Designing a minibinder against cuticular glutathione peroxidase

The target is cuticular glutathione peroxidase from Wuchereria bancrofti.

Target sequence: QLGPKIGKQFLKPKQCEITNQTVYDFHAQMLNGAQRSLTEYRNKVLLIVNVATYCAYTMQYRDFNPILGSNSNGTLNILGFPCNQFYLQEPAENHELLNGLKYVRPGHGWEPHKNMHIFGKLEVNGENDHPLYKFLKERCPPTVPVIGKRHQLIYDPIGTNDVIWNFEKFLVDKKGRPRYRFHPENWVQGTAVKPYIDELEREI

Starting binder: MSKEEKVLKELEENKDKLNAKELEKKLKELYKIGKKELPDQADELKEIFDGLLSEVKKKGPTDLDEAYLAVKYFAIYIIQETKQKKL

Modelled complex:
Amino acid sequence: QLGPKIGKQFLKPKQCEITNQTVYDFHAQMLNGAQRSLTEYRNKVLLIVNVATYCAYTMQYRDFNPILGSNSNGTLNILGFPCNQFYLQEPAENHELLNGLKYVRPGHGWEPHKNMHIFGKLEVNGENDHPLYKFLKERCPPTVPVIGKRHQLIYDPIGTNDVIWNFEKFLVDKKGRPRYRFHPENWVQGTAVKPYIDELEREI
Amino acid sequence: MSKEEKVLKELEENKDKLNAKELEKKLKELYKIGKKELPDQADELKEIFDGLLSEVKKKGPTDLDEAYLAVKYFAIYIIQETKQKKL
Repeated sequence: QLGPKIGKQFLKPKQCEITNQTVYDFHAQMLNGAQRSLTEYRNKVLLIVNVATYCAYTMQYRDFNPILGSNSNGTLNILGFPCNQFYLQEPAENHELLNGLKYVRPGHGWEPHKNMHIFGKLEVNGENDHPLYKFLKERCPPTVPVIGKRHQLIYDPIGTNDVIWNFEKFLVDKKGRPRYRFHPENWVQGTAVKPYIDELEREI
Repeated sequence: MSKEEKVLKELEENKDKLNAKELEKKLKELYKIGKKELPDQADELKEIFDGLLSEVKKKGPTDLDEAYLAVKYFAIYIIQETKQKKL
């Protein structure tokens, strides 16, 4: 029943609990296999998104480059983490992932903006969830009270604070602290997230 | 076993043997298959197909790898969307 009325209910992000821990304590694999420390993104507002190529929400990729382009005087960087745990919608190996985006969805020769960083595939939920996502979920309450349909969730165990689907987002301030968590449908071509990006850009 | 999986297998087995015209033909064959298998996605299927056809025609003569990839990923799209409808 939340689907048709999602615009109203899902336009309110969840506020995260701020602690002294930051995303800078973590590393993530890049598409080429090399590990990257998130200290590379110090002093930047970060939008962290788990992504998939064969999802209806993949059209949100079309919004990432314009949002980054319009943030030319700011610090925004988007970190995309491919994940196959929701209905197997990211089956590609890391070396094939950018081709799916280029040719299929969003297609039309799509390439990431210089401040859009797509990482290697990882798990966001279950026994082997990546430490970054374990941290994000611990800081930020879930956006909805229902975890979803079991057969669509390709992981075990099921956690009460799990990422609920592809394109869930965490907004991180310039000190590396998670601040807001957005449901995948709380997007509206980025306009739902932009006021919060602007808020964090104004902070020291 | 599916028609789209057979096309993908043929593409991969003959990667170095197909010219730009043959790749264009495979792309059109995949579009026919996709229209039949994914009728509820006709608008998206056409949007993807039109873009890929344009790329194959423009780049195929000078970059067969680009043309091959365009056809390969169209096949993969049809395979993945068809699987999802069966789940």

All structures and binding effects here are predicted by evaluating computer-built interfaces, and none is measured.

1. The binder's L52 in helix 3 and L69 in helix 4 both rest against the target's Y103. What happens when L52T/L69V shortens them? Result: predicted affinity is about the same, so the starting design remains the incumbent, the best so far. T52 makes no lasting contact, while V69 touches target N99 and Y103. Binder E55 gains a hydrogen bond to that tyrosine, which may offset the lost leucine contact.

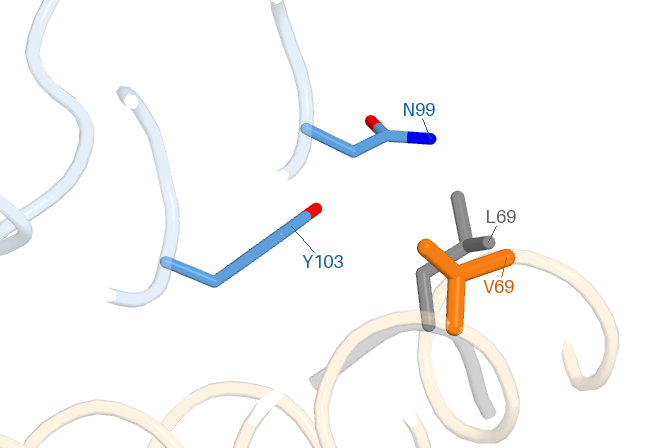
L69V beside target N99 and Y103, with the old side chain in gray, the new one in orange and target residues in blue. Only one of the repeated predictions is pictured each time, with dashes for its possible hydrogen bonds; some don't hold up in repeat predictions, and the text doesn't count them.

2. Binder E37, in helix 2, has no consistent contact with the target. Does E37I matter? Result: the edit is predicted to impair binding and is dropped. I37 does not engage the target either, and although contacts shift elsewhere, they offer no clear explanation.

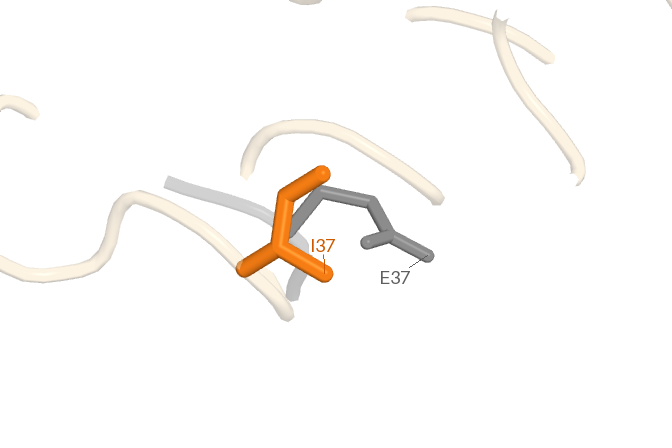
E37I, with no target residue near enough to draw.

3. In helix 4, binder Y73 lies against the target's E96, N99, G100 and Y103. What does Y73A do by cutting it back to a methyl group? Result: predicted affinity increases, and this variant becomes the incumbent. A73 only grazes target Y54, G100 and V104, while binder I48 and E55 gain contact with target V104 and Y103, respectively. The ring probably crowds the target helix, and removing it may let the surrounding surfaces fit better.

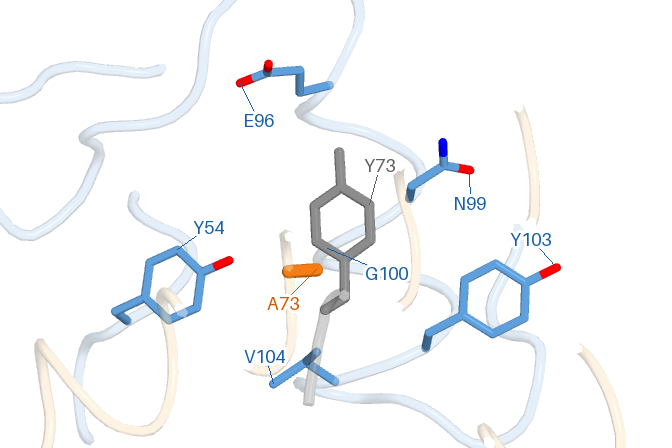
Y73A with target Y54, E96, N99, G100, Y103 and V104.

4. The binder's I48, in helix 3, touches target V104. How does I48V, which removes a single carbon, affect the complex? Result: the predicted effect is neutral, and the incumbent keeps I48. Valine still reaches V104, so either branched, nonpolar side chain seems adequate here.

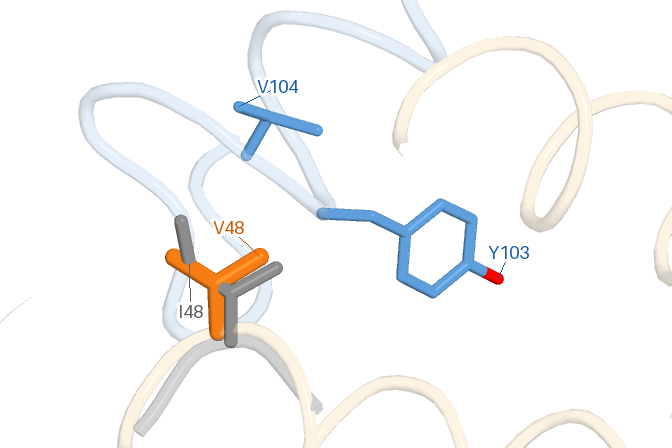
I48V near target Y103 and V104.

5. Binder E47, in helix 3, leans on the target's H108 and hydrogen-bonds to it. What follows from E47H? Result: predicted affinity decreases, so E47 stays. The histidine touches H108 without the hydrogen bond, and the salt bridges from binder E44 to target R105 and from binder E66 to target K102 disappear. A carboxylate is likely the better partner for this histidine and its basic surroundings.

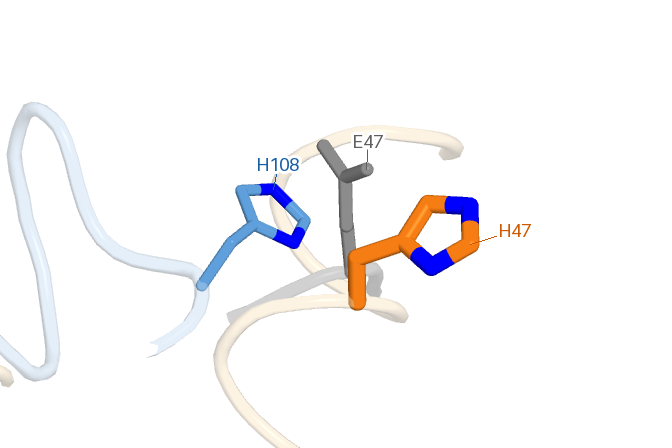
E47H next to target H108.

6. In helix 4, binder I76 contacts the target's Y54. How does the complex respond to the larger, aromatic side chain of I76Y? Result: the edit is predicted to stabilize the complex and is carried forward. Y76 spreads over target Y54, P91 and A92 and hydrogen-bonds to target E96, while the backbone of binder A73 gains a hydrogen bond to Y54. The ring appears to cover surface that isoleucine leaves open, with its polar tip placed near the acid.

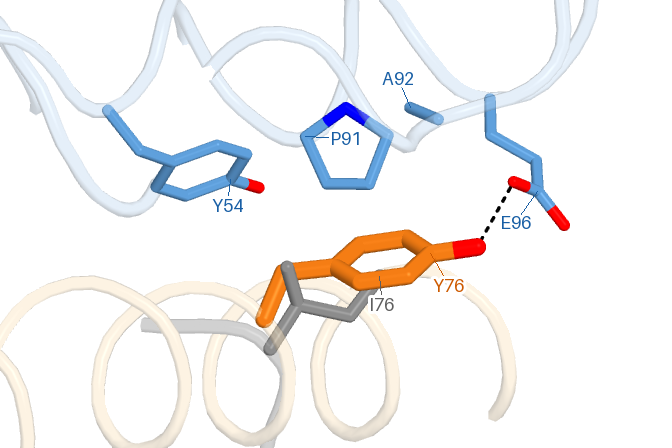
I76Y with target Y54, P91, A92 and E96.

7. In helix 3, binder G51 has no lasting contact and L52 touches target Y103. Binder Q80, in helix 4, meets target Y54 and hydrogen-bonds to the backbone of target L88, and the binder's terminal L87 touches target Y87. What is the effect of G51F/L52N/Q80V/L87Q? Result: the combination is predicted to improve binding and becomes the incumbent. F51 lies against target Y103, H108 and G109, and V80 against target Y54, Q89 and P91. N52 still touches Y103, while Q87 only brushes Y87. New nonpolar contact from F51 and V80 is a plausible cause, but no edit can be credited alone.

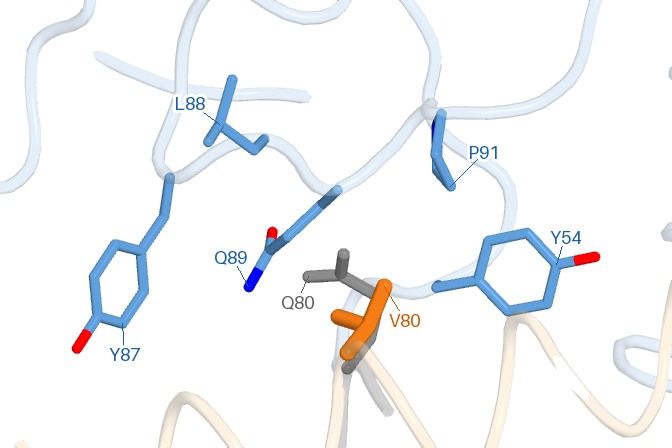
Q80V among target Y54, Y87, L88, Q89 and P91.

8. Along helix 4, binder E66 hydrogen-bonds to target N99 and Y103 and forms a salt bridge with target K102. Binder L69 touches target E96 and N99, binder Y77 touches target Y54, V104 and R105, and binder K83 grazes target Y87. How does E66Q/L69S/Y77V/K83W fare? Result: predicted affinity decreases sharply, and the incumbent stands. Q66 keeps only the hydrogen bond to Y103, and V77 no longer reaches R105. S69 hydrogen-bonds to N99 and W83 meets target Y87 and L88, but binder A73 loses its backbone bond to Y54. Smaller side chains at 69 and 77 may loosen the middle of the interface, though the edits cannot be separated.

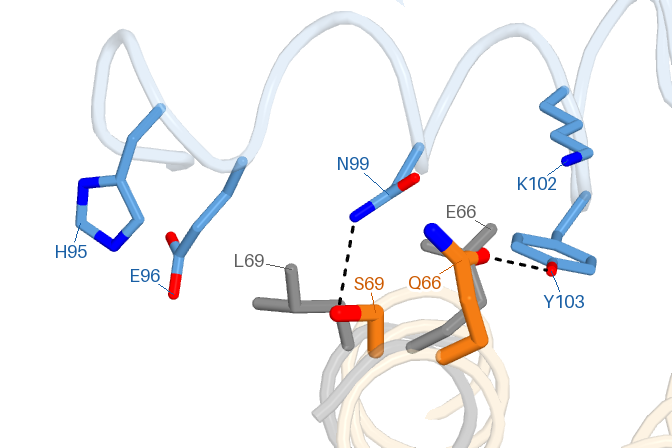
E66Q/L69S with target H95, E96, N99, K102 and Y103.

9. Binder Q41, in a loop, skims the target's R105, which forms a salt bridge with binder E44 in helix 3. What if Q41Y/E44Y puts tyrosine at both sites? Result: the predicted effect is negative, and neither edit is kept. Y41 makes faint contact with target Q1, and Y44 hydrogen-bonds to the backbone of target V104. That neutral bond probably fails to make up for the lost charge pair, although Y41 could also contribute.

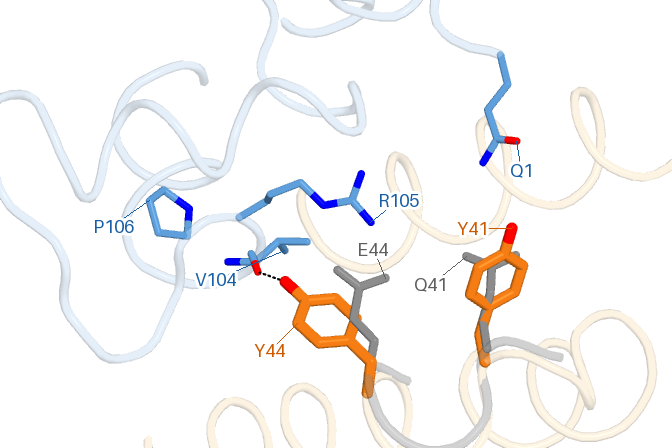
Q41Y/E44Y with target Q1, V104, R105 and P106.

10. Binder N52 touches target Y103, and binder E66 engages target N99, K102 and Y103. Binder Y77 contacts target Y54, V104 and R105, and binder E81 pairs with that arginine. What comes of the more hydrophobic set N52L/E66M/Y77W/E81Y? Result: it is predicted to destabilize the complex slightly and is set aside. L52 and W77 keep the same partners, M66 touches Y103 and bonds to N99 through its own backbone, and Y81 hydrogen-bonds to R105. Much of the fit survives, so the small cost may reflect weaker polar pairing, with no single edit clearly responsible.

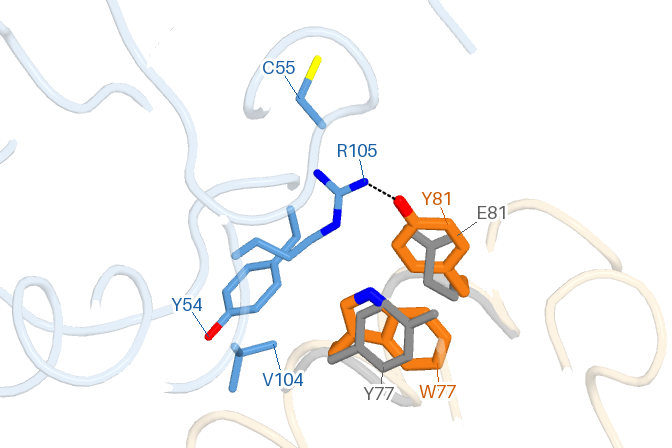
Y77W/E81Y near target Y54, C55, V104 and R105.

11. In helix 4, binder A70 touches the target's Y103, while binder I78 has no regular partner on the target. Which way, if any, does A70I/I78V move the prediction? Result: predicted affinity increases slightly, and both edits enter the incumbent. I70 rests on Y103, V78 stays out of contact, and binder E66 loses its salt bridge to target K102. Isoleucine may cover the tyrosine ring more fully, and binder K59 no longer sits near K102, which could ease repulsion. Neither edit is tested alone.

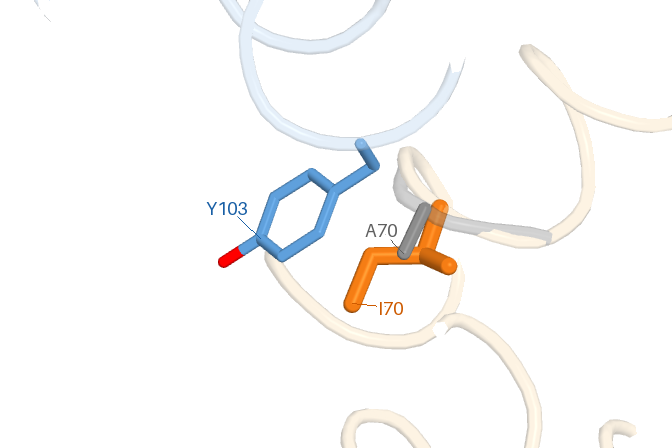
A70I beside target Y103.

12. Near the end of helix 4, binder Q84 touches target Q1 and Y87 and hydrogen-bonds to target Q89. What does the nonpolar replacement Q84L do? Result: predicted binding is essentially unchanged, and Q84 is retained. Leucine keeps only the contact with Y87. New hydrogen bonds, from the backbone of binder K83 to target Y87 and from binder Q87 to target Y87 and Q152, may compensate.

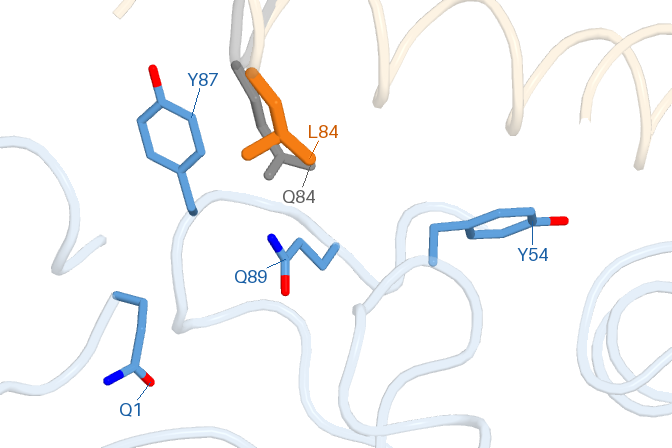
Q84L with target Q1, Y54, Y87 and Q89.

13. Binder A73 hydrogen-bonds through its backbone to the target's Y54. Now that its neighbors have changed, what happens when A73Y restores the original tyrosine? Result: the edit is predicted to destabilize the complex greatly, so alanine stays. Y73 keeps the backbone bond and contacts target E96, N99 and G100, but binder E66 and L69 lose their hold on N99, and binder K72 no longer lies against E96. Together with variant 3, this suggests that a large ring here makes its own contacts at the expense of the overall fit.

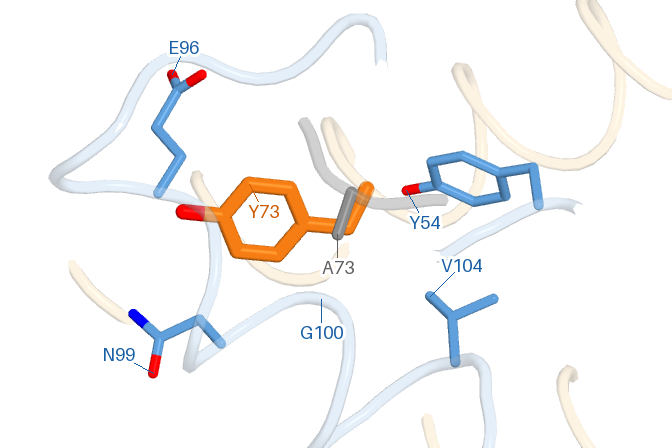
A73Y with target Y54, E96, N99, G100 and V104.

14. Binder I48 still sits against the target's V104. How does I48E, which introduces a negative charge, compare? Result: predicted affinity decreases, and the edit is discarded. E48 also touches V104, but a valine offers a carboxylate neither a hydrogen bond nor an opposite charge. Since I48V is tolerated, the likely cost is drawing a charge out of water and onto a nonpolar patch.

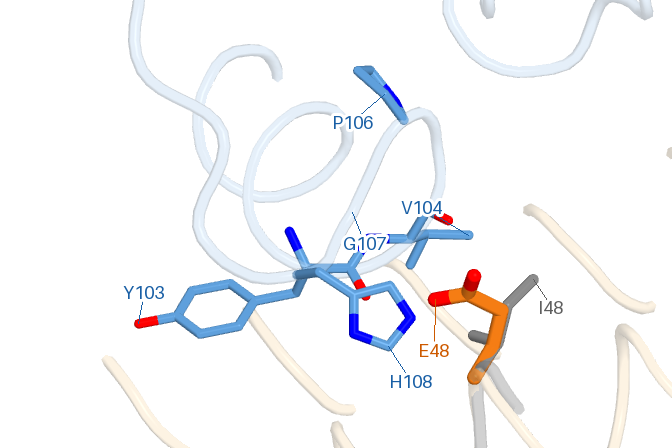
I48E near target Y103, V104, P106, G107 and H108.

15. The binder's Y76 covers target Y54, P91, A92 and E96, with a hydrogen bond to the last. What is the effect of the smaller ring in Y76H? Result: predicted affinity holds about level, and the incumbent keeps tyrosine. H76 retains contact with Y54 and P91 but not with A92 or E96. A flat ring against Y54 and P91 may therefore matter more than the hydrogen bond.

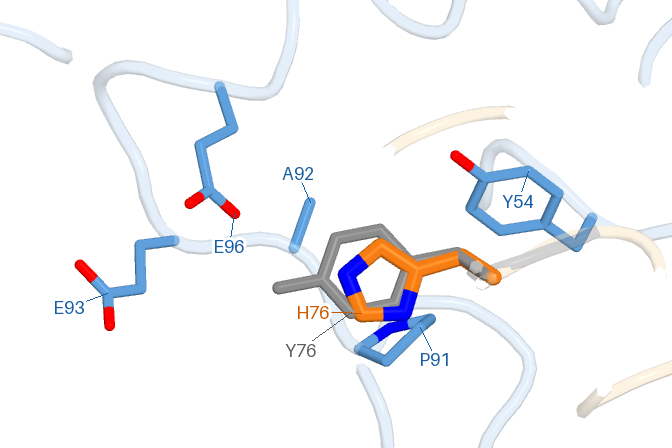
Y76H with target Y54, P91, A92, E93 and E96.

16. In helix 4, binder E81 forms a salt bridge with the target's R105. What does E81Y do on its own? Result: there is no appreciable change in predicted binding, so E81 remains. Y81 hydrogen-bonds to R105 and lies against both it and target Y54, apparently a fair exchange for the charge pair. This hints that the small loss in variant 10 arises from its other edits, though the incumbent has changed since.

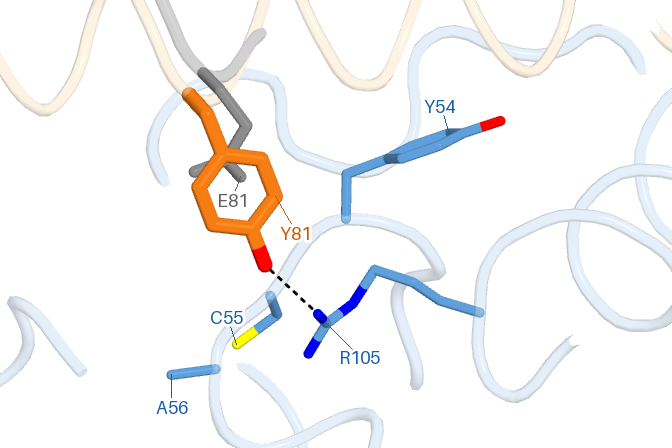
E81Y beside target Y54, C55, A56 and R105.

17. Binder N52 lightly contacts target Y103 and V104, and binder E66 hydrogen-bonds to target N99 and Y103. Further along helix 4, binder L69 touches N99 and binder F74 grazes V104. How does N52L/E66S/L69K/F74M turn out? Result: the variant is predicted to impair binding and is not adopted. L52 rests on Y103, but S66 and M74 make no lasting contact, and K69 only skims target H95 and N99. A looser grip on the target helix from positions 66 and 69 is a reasonable explanation, though the other edits may share in the loss.

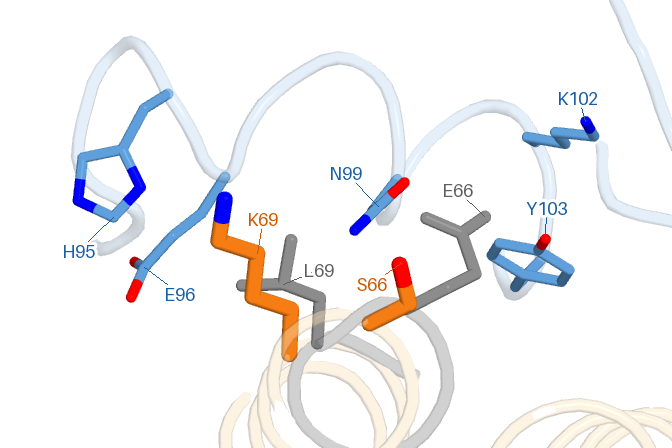
E66S/L69K with target H95, E96, N99, K102 and Y103.

The best design overall is variant 11, which carries G51F/L52N/A70I/Y73A/I76Y/I78V/Q80V/L87Q relative to the start. It is predicted to bind far better than the starting design, and its interface is modelled with confidence.

Final binder: MSKEEKVLKELEENKDKLNAKELEKKLKELYKIGKKELPDQADELKEIFDFNLSEVKKKGPTDLDEAYLIVKAFAYYVIVETKQKKQ

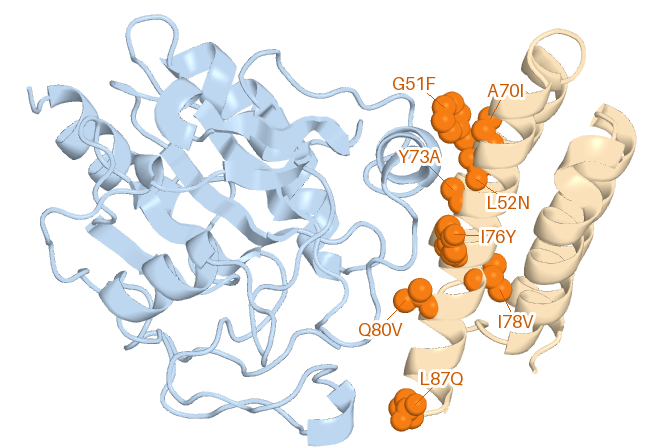
The final complex, with the target in pale blue, the binder in pale orange and side chains that differ from the start as orange spheres.

The predictions favor a binder whose helices 3 and 4 fit closely against the target's helical stretch from E96 to V104 and its loop residues Y54 and P91. The clearest preference is for a small side chain at binder position 73, where alanine outperforms tyrosine in both directions of the swap. Position 76 favors a ring against target Y54 and P91, whether tyrosine or histidine, and position 48 favors isoleucine or valine against target V104. Binder F51 and I70 around target Y103, and binder Y77 and V80 beside target Y54, complete this largely nonpolar center, although the evidence for them comes only from combined edits.

Around that center, the predictions favor keeping binder E47 for target H108 and, less certainly, binder E44 for target R105 and binder E66 and L69 for target N99. Binder K72 pairs with target E96 but is untested. Positions 81 and 84 are more forgiving, accepting tyrosine and leucine, respectively. The changes to avoid are a bulky ring at 73, a negative charge at 48, histidine at 47 and isoleucine at 37, even though that position lies outside the modelled interface.